# Swapping residues in a minibinder for a LytTR family regulator

The target was a LytTR family transcriptional regulator from Lactiplantibacillus plantarum.

Target sequence: MEALTNQQFINVFQDCSLIKLPLQSVSRFYTANKRLYCETTTGAYLVHSHLHTLMDQLPPHQFLRISSSEIVRIACVKNFTLTKWGSFQVNLTTGTTTYASRRYTQQIRKAAQL

Starting binder sequence: QSQHLRAMLRIFLRQLLEAIERVLRGGPTREEIRQVVIFSRIVDALLRLIAEDERRQRRRRGRHGQHQQQ

All structures and outcomes described here are computed predictions, unverified by measurement.

## Mutant 1: L47K

Binder L47, in helix 2, had no stable contact with the target. With L47K, binding was predicted to be poorer, so the starting design remained the running best. The mutant could not be placed reliably on the target. Contacts did not explain this, though the leucine may have supported the binder's own fold.

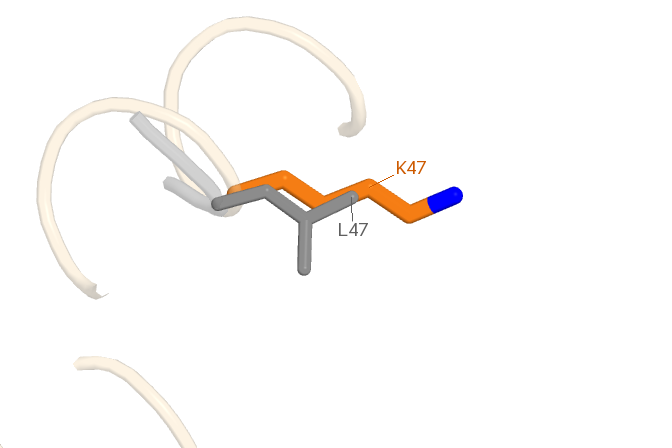
L47K, with the old side chain gray and the new one orange; target residues, blue in close-ups, are too distant to appear here. Each close-up shows one of several predicted models, with close polar atoms joined by dashes; the text counts only contacts that most of the models share.

## Mutant 2: R14V/R41Q/R48S

These binder arginines hydrogen-bonded to the target backbone: R14 in helix 1 to V77 and K78, and, in helix 2, R41 to A112 and Q113 and R48 to A111. Predicted target engagement was greatly reduced relative to the running best, and the swaps were dropped. No convincing complex emerged. The shorter replacements probably could not sustain those bonds, although no single swap could be blamed.

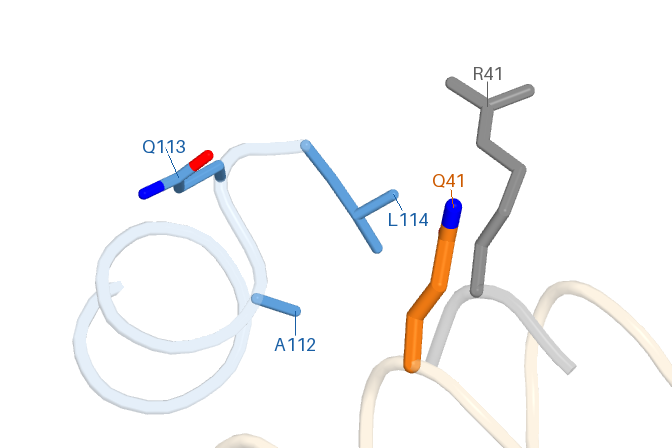
R41Q beside target A112, Q113 and L114.

## Mutant 3: Q3F/I11V/F12L/R41L

In helix 1, Q3 lay against target P60, I11 against target I74, V77 and F80, and F12 against target F80 and F88. Binder R41 supplied its backbone bonds from helix 2. When evaluated, the set was predicted to hurt binding badly and was discarded. Its position on the target was uncertain. Shrinking binder I11 and F12 may have left a hydrophobic patch underfilled, while leucine could not reproduce arginine's hydrogen bonds.

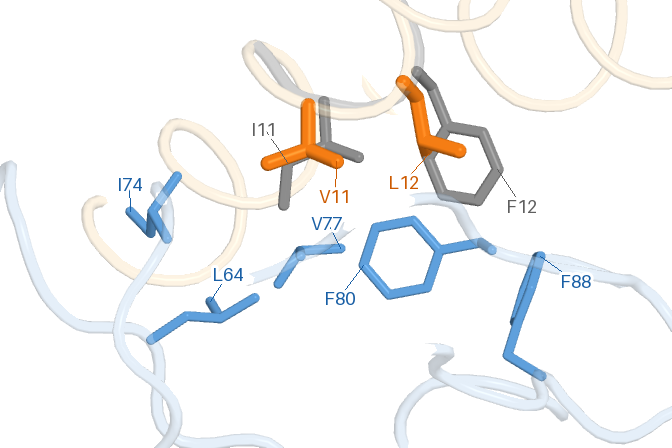
I11V and F12L with target L64, I74, V77, F80 and F88.

## Mutant 4: H4Q/L5F/D44A

In helix 1, H4 rested on target L64 and L5 grazed target Q107. D44, in helix 2, had no lasting target contact. With these swaps, binding was expected to be far better, and the mutant became the running best.

Binder Q4 still touched target L64 and added a hydrogen bond to the backbone of target R65. Binder F5 reached target I108, while A44 stayed out of the interface. A flexible amide and a larger nonpolar ring plausibly anchored the start of helix 1, but the swaps were not tested separately.

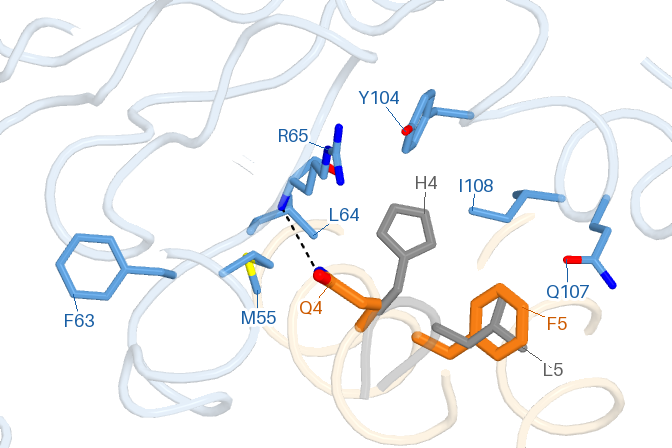
H4Q and L5F near target L64, R65, Q107 and I108.

## Mutant 5: Q3A/A7Y/R41K/A45V

In helix 1, Q3 touched target P60 and A7 touched target I74. In helix 2, R41 bonded to the backbone of target A112 and Q113, and A45 sat against target A111 and A112. Modelled engagement fell sharply relative to the running best, which was retained. No dependable binding arrangement was found. Enlarging the closely packed alanines may have held the helices away from the target, though the other swaps could also have contributed.

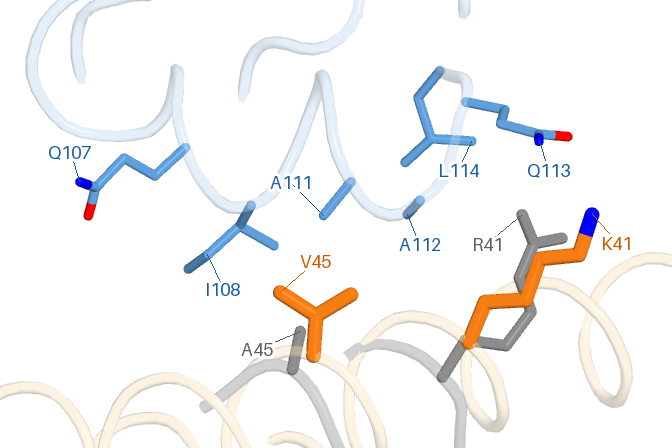
A45V and R41K near target A111, A112, Q113 and L114.

## Mutant 6: A45Y

Here binder A45, whose methyl group met target A111 and A112, changed alone. On evaluation, A45Y was predicted to hurt binding and was not kept. The tyrosine touched target Q107, I108 and A111, and helix 2 gained other contacts. In helix 1, however, F5 lost target I108 and M8 lost target F88. The bulky ring probably shifted the whole binder, trading contacts on one helix for those on the other.

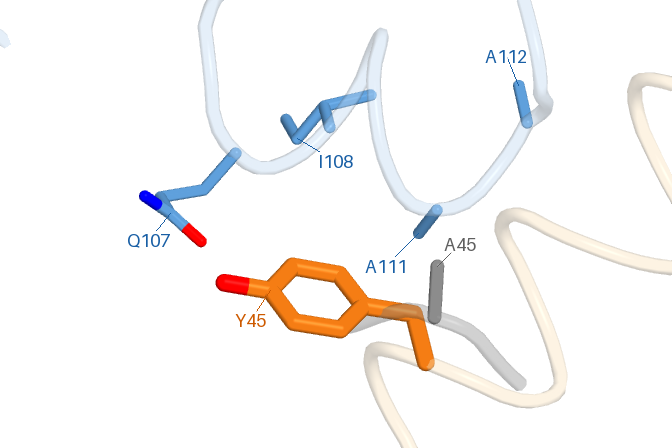
A45Y with target Q107, I108, A111 and A112.

## Mutant 7: M8Y

Binder M8, in helix 1, lay among target L64, F80, F88 and I108. With M8Y, binding was predicted to be better, and the swap joined the running best. Tyrosine kept the same partners. Elsewhere, binder F5, A7 and I42 gained contacts with target Q107, L64 and L82, respectively, while binder L49 lost target Q107. The broad, rigid ring probably filled this hydrophobic hollow more fully than methionine.

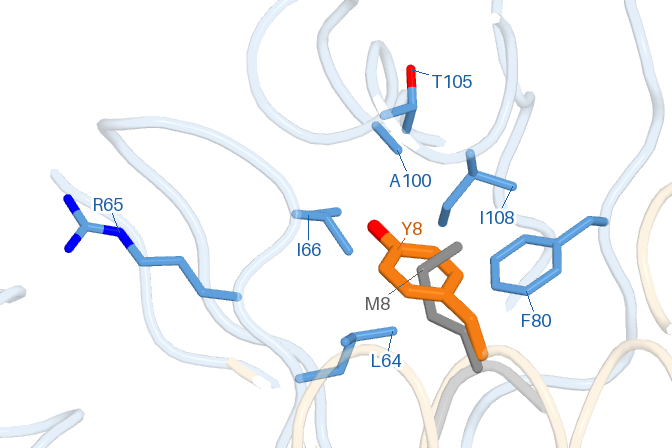
M8Y among target L64, R65, I66, F80 and I108.

## Mutant 8: Q1T/L46F/R48S

Q1, in the binder's opening loop, hydrogen-bonded to target Q107. In helix 2, L46 touched target I108 and R48 bonded to the backbone of target A111. Computed engagement was much lower than for the running best, so the set was dropped. Binder T1 and S48 held no stable contacts, and F46 still met target I108. Despite gains elsewhere, binder F5 lost target Q107 and I108. Lost hydrogen bonds and crowding by the new ring were both plausible causes.

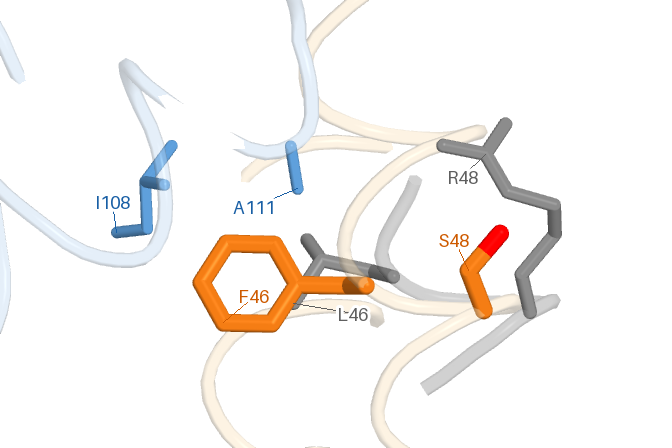
L46F and R48S beside target I108 and A111.

## Mutant 9: F39D/I42V/R48A

Along helix 2, F39 had no persistent target contact, I42 met target L82 and L114, and R48 bonded to the backbone of target A111. Evaluation predicted that these swaps would severely hurt binding, and none was kept. The mutant had no well-defined placement. Thinner packing, the missing arginine or a new charge disturbing the binder's fold could each have contributed.

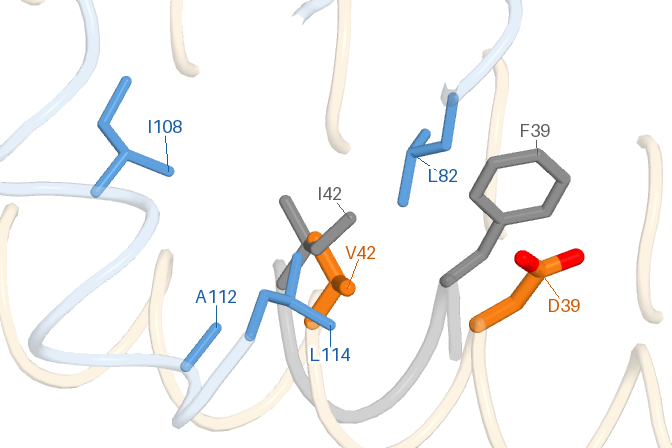
I42V and F39D laid onto the earlier design's pose, with target L82, I108, A112 and L114.

## Mutant 10: R14W/R41I/A45M

Binder R14 and R41 bonded to the target backbone from different helices, while A45 adjoined target A111 and A112. With these swaps, binding was expected to be far poorer, and the running best stood. Binder W14 found no steady partner, I41 touched target A111, and M45 reached target Q107, I108 and A111. As with A45Y, binder F5 lost target I108, suggesting that bulk at position 45 again displaced helix 1, this time alongside lost arginine bonds.

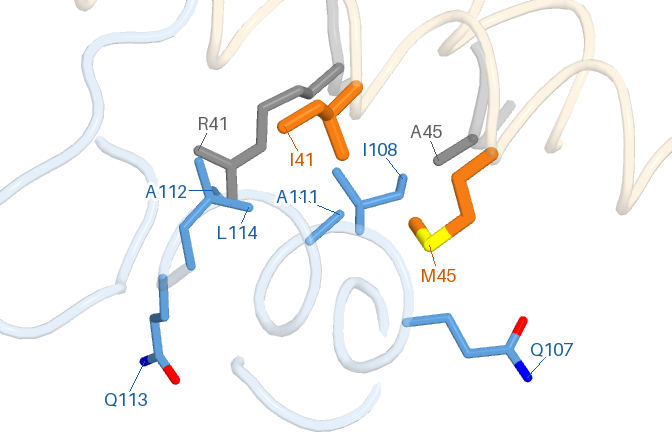
A45M and R41I near target Q107, I108, A111, A112 and Q113.

## Mutant 11: R14M/F39I/I42L

In helix 1, R14 bonded to the backbone of target V77 and K78. In helix 2, F39 lacked a stable target contact and I42 touched target L82 and L114. Predicted engagement was comparable to the running best, which stayed unchanged. Binder M14 and I39 made no lasting contacts, and L42 kept only target L114. The R14 bonds therefore seemed dispensable, unless the other swaps compensated for them.

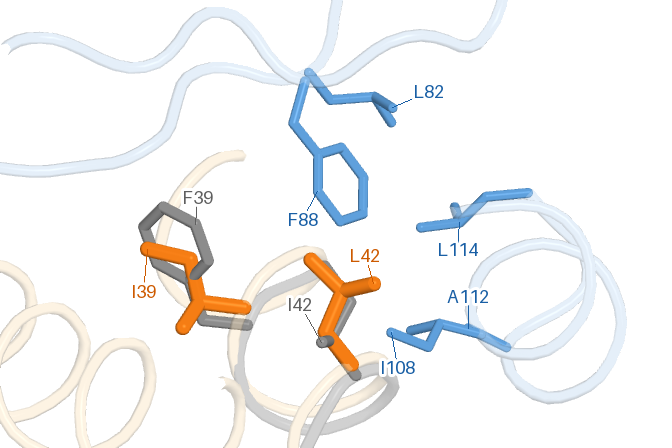
I42L and F39I with target L82, F88, I108, A112 and L114.

## Mutant 12: A45Y

Binder A45, still against target A111 and A112, again became tyrosine, now with Y8 present. In this setting the swap was predicted to hurt binding greatly and was discarded. The ring again met target Q107, I108 and A111, while binder F5 lost target Q107 and I108, and R41 lost its bond to target A112. The fuller interface around binder Y8 may have left even less room to adjust.

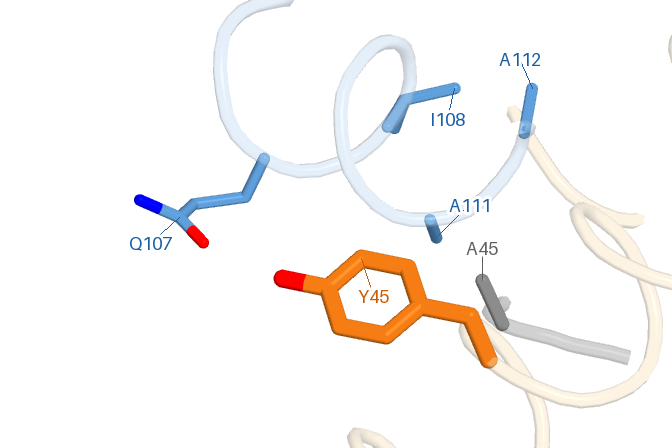
A45Y beside target Q107, I108, A111 and A112.

## Mutant 13: F12K

Binder F12, in helix 1, nestled against the rings of target F80 and F88. With F12K, binding was predicted to be far poorer, so phenylalanine stayed. No reliable complex was obtained. Lysine probably removed aromatic packing and introduced a charge that would be costly to bury in this nonpolar patch.

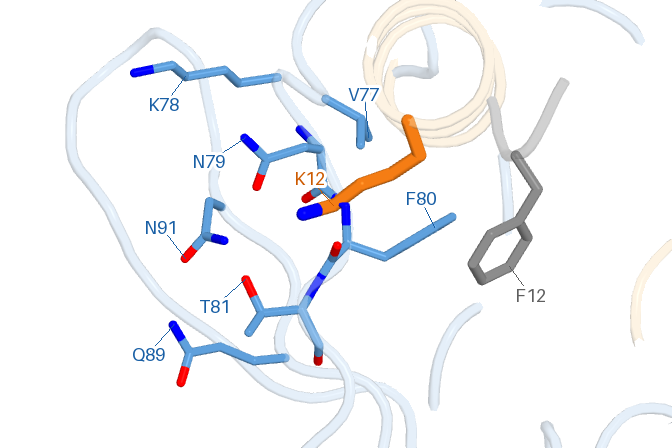
F12K laid onto the earlier design's pose, near target V77, K78, N79 and F80.

## Mutant 14: S2A/A7G/R10E/R60Q

In helix 1, A7 contacted target L64 and I74, and R10 brushed target H61. Neither S2 in helix 1 nor R60 in helix 2 had a steady target partner. Modelled engagement improved relative to the running best, and all these swaps were carried forward.

Binder G7 only skimmed target L64 and I74, but E10 now lay against I74. Binder Q3 and Y8 gained hydrogen bonds to the backbone of target P60 and R65, respectively, while A2 and Q60 of the binder remained unengaged. Removing the methyl group at position 7 may have let helix 1 settle closer, although no swap was isolated.

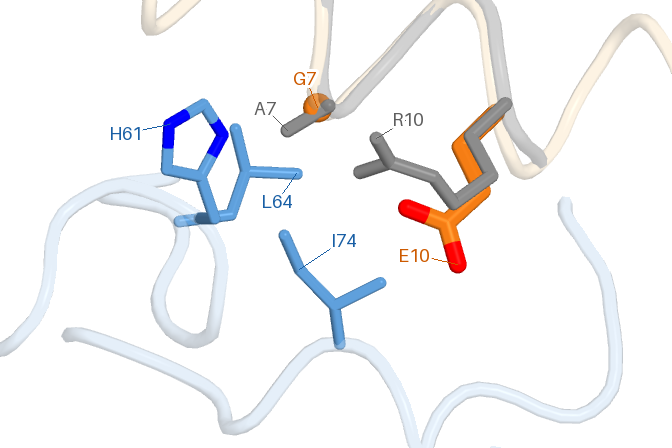
A7G and R10E with target H61, L64 and I74.

## Mutant 15: V37P

Binder V37, in helix 2, made no sustained contact with the target. When evaluated, V37P was predicted to hurt binding severely and was dropped. Its bound position was unresolved. Proline lacks the backbone hydrogen needed for helical bonding, so it probably distorted the helix carrying binder R41, I42 and A45.

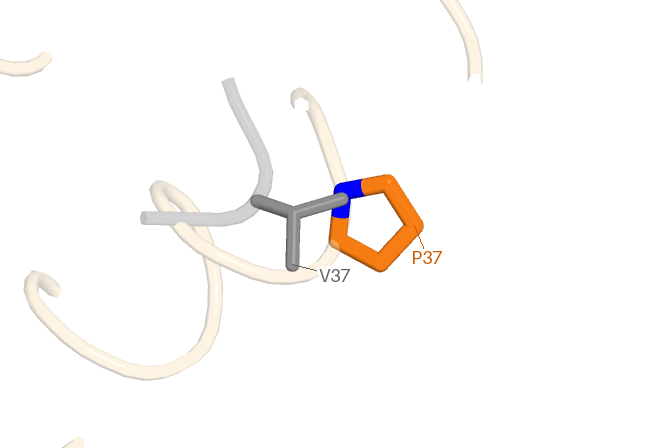
V37P laid onto the earlier design's pose, with no target residue near enough to draw.

## Mutant 16: Q3I/Y8I/R63E

In helix 1, Q3 touched and hydrogen-bonded to target P60 and H61. Binder Y8 met target L64, F80 and I108 and bonded to the backbone of target R65. R63, in helix 2, had no stable target contact. With these swaps, binding was expected to be poorer, and the running best was retained.

Both isoleucines kept the packing partners but lost the hydrogen bonds, and binder E63 stayed unengaged. Binder E10 and I11 also lost target I74. Nonpolar contact alone apparently did not replace side chains that both packed and bonded.

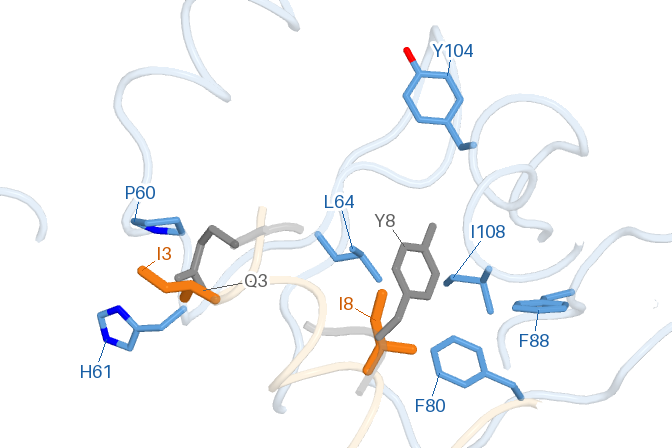
Y8I and Q3I near target P60, H61, L64, F80 and I108.

## Mutant 17: I11L/Q15W/R41W

In helix 1, I11 touched target I74, V77 and F80, while Q15 lay along target N79 and F80 and bonded to the latter's backbone. In helix 2, R41 bonded to the backbone of target A112 and Q113. Predicted engagement dropped far below the running best, and the swaps were rejected. No trustworthy placement emerged. The bulky tryptophans may have disrupted the backbone bonds, and leucine's different branching may have fitted less well.

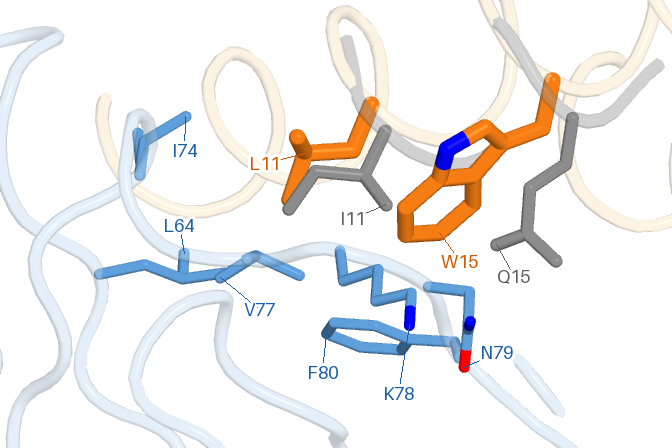
I11L and Q15W near target I74, V77, N79 and F80.

## The overall best design

Mutant 14 was the overall best, carrying S2A/H4Q/L5F/A7G/M8Y/R10E/D44A/R60Q. It was predicted to bind far better than the start, with a confidently modelled interface.

Final binder sequence: QAQQFRGYLEIFLRQLLEAIERVLRGGPTREEIRQVVIFSRIVAALLRLIAEDERRQRRQRGRHGQHQQQ

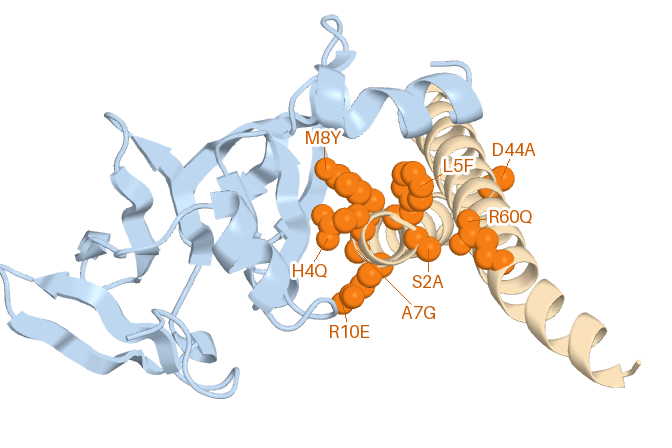
The whole final complex, with the target pale blue, the binder pale orange and side chains that differ from the start as orange spheres.

## What this target wants from a binder

The predictions favored a hydrophobic centre on helix 1, with aromatic F5, Y8 and F12 and branched I11 covering target L64, I74, F80, F88 and I108. Single swaps supported Y8 and F12 most directly. On helix 2, nonpolar I42, L46 and L49 extended the packing, with a small alanine preferred at position 45 against target A111 and A112.

Around this centre, the favored designs hydrogen-bonded to the target backbone through binder Q3, Q4, Y8, Q15, R41 and R48, while the bonds from R14 appeared less important. Evidence for these bonds, and for a very small residue at position 7, came only from combined swaps.

The predictions argued against bulk at binder position 45, lysine at position 12 and proline within helix 2. They also favored leaving V37 and L47 in place, since even residues without target contacts may hold the binding surface in shape.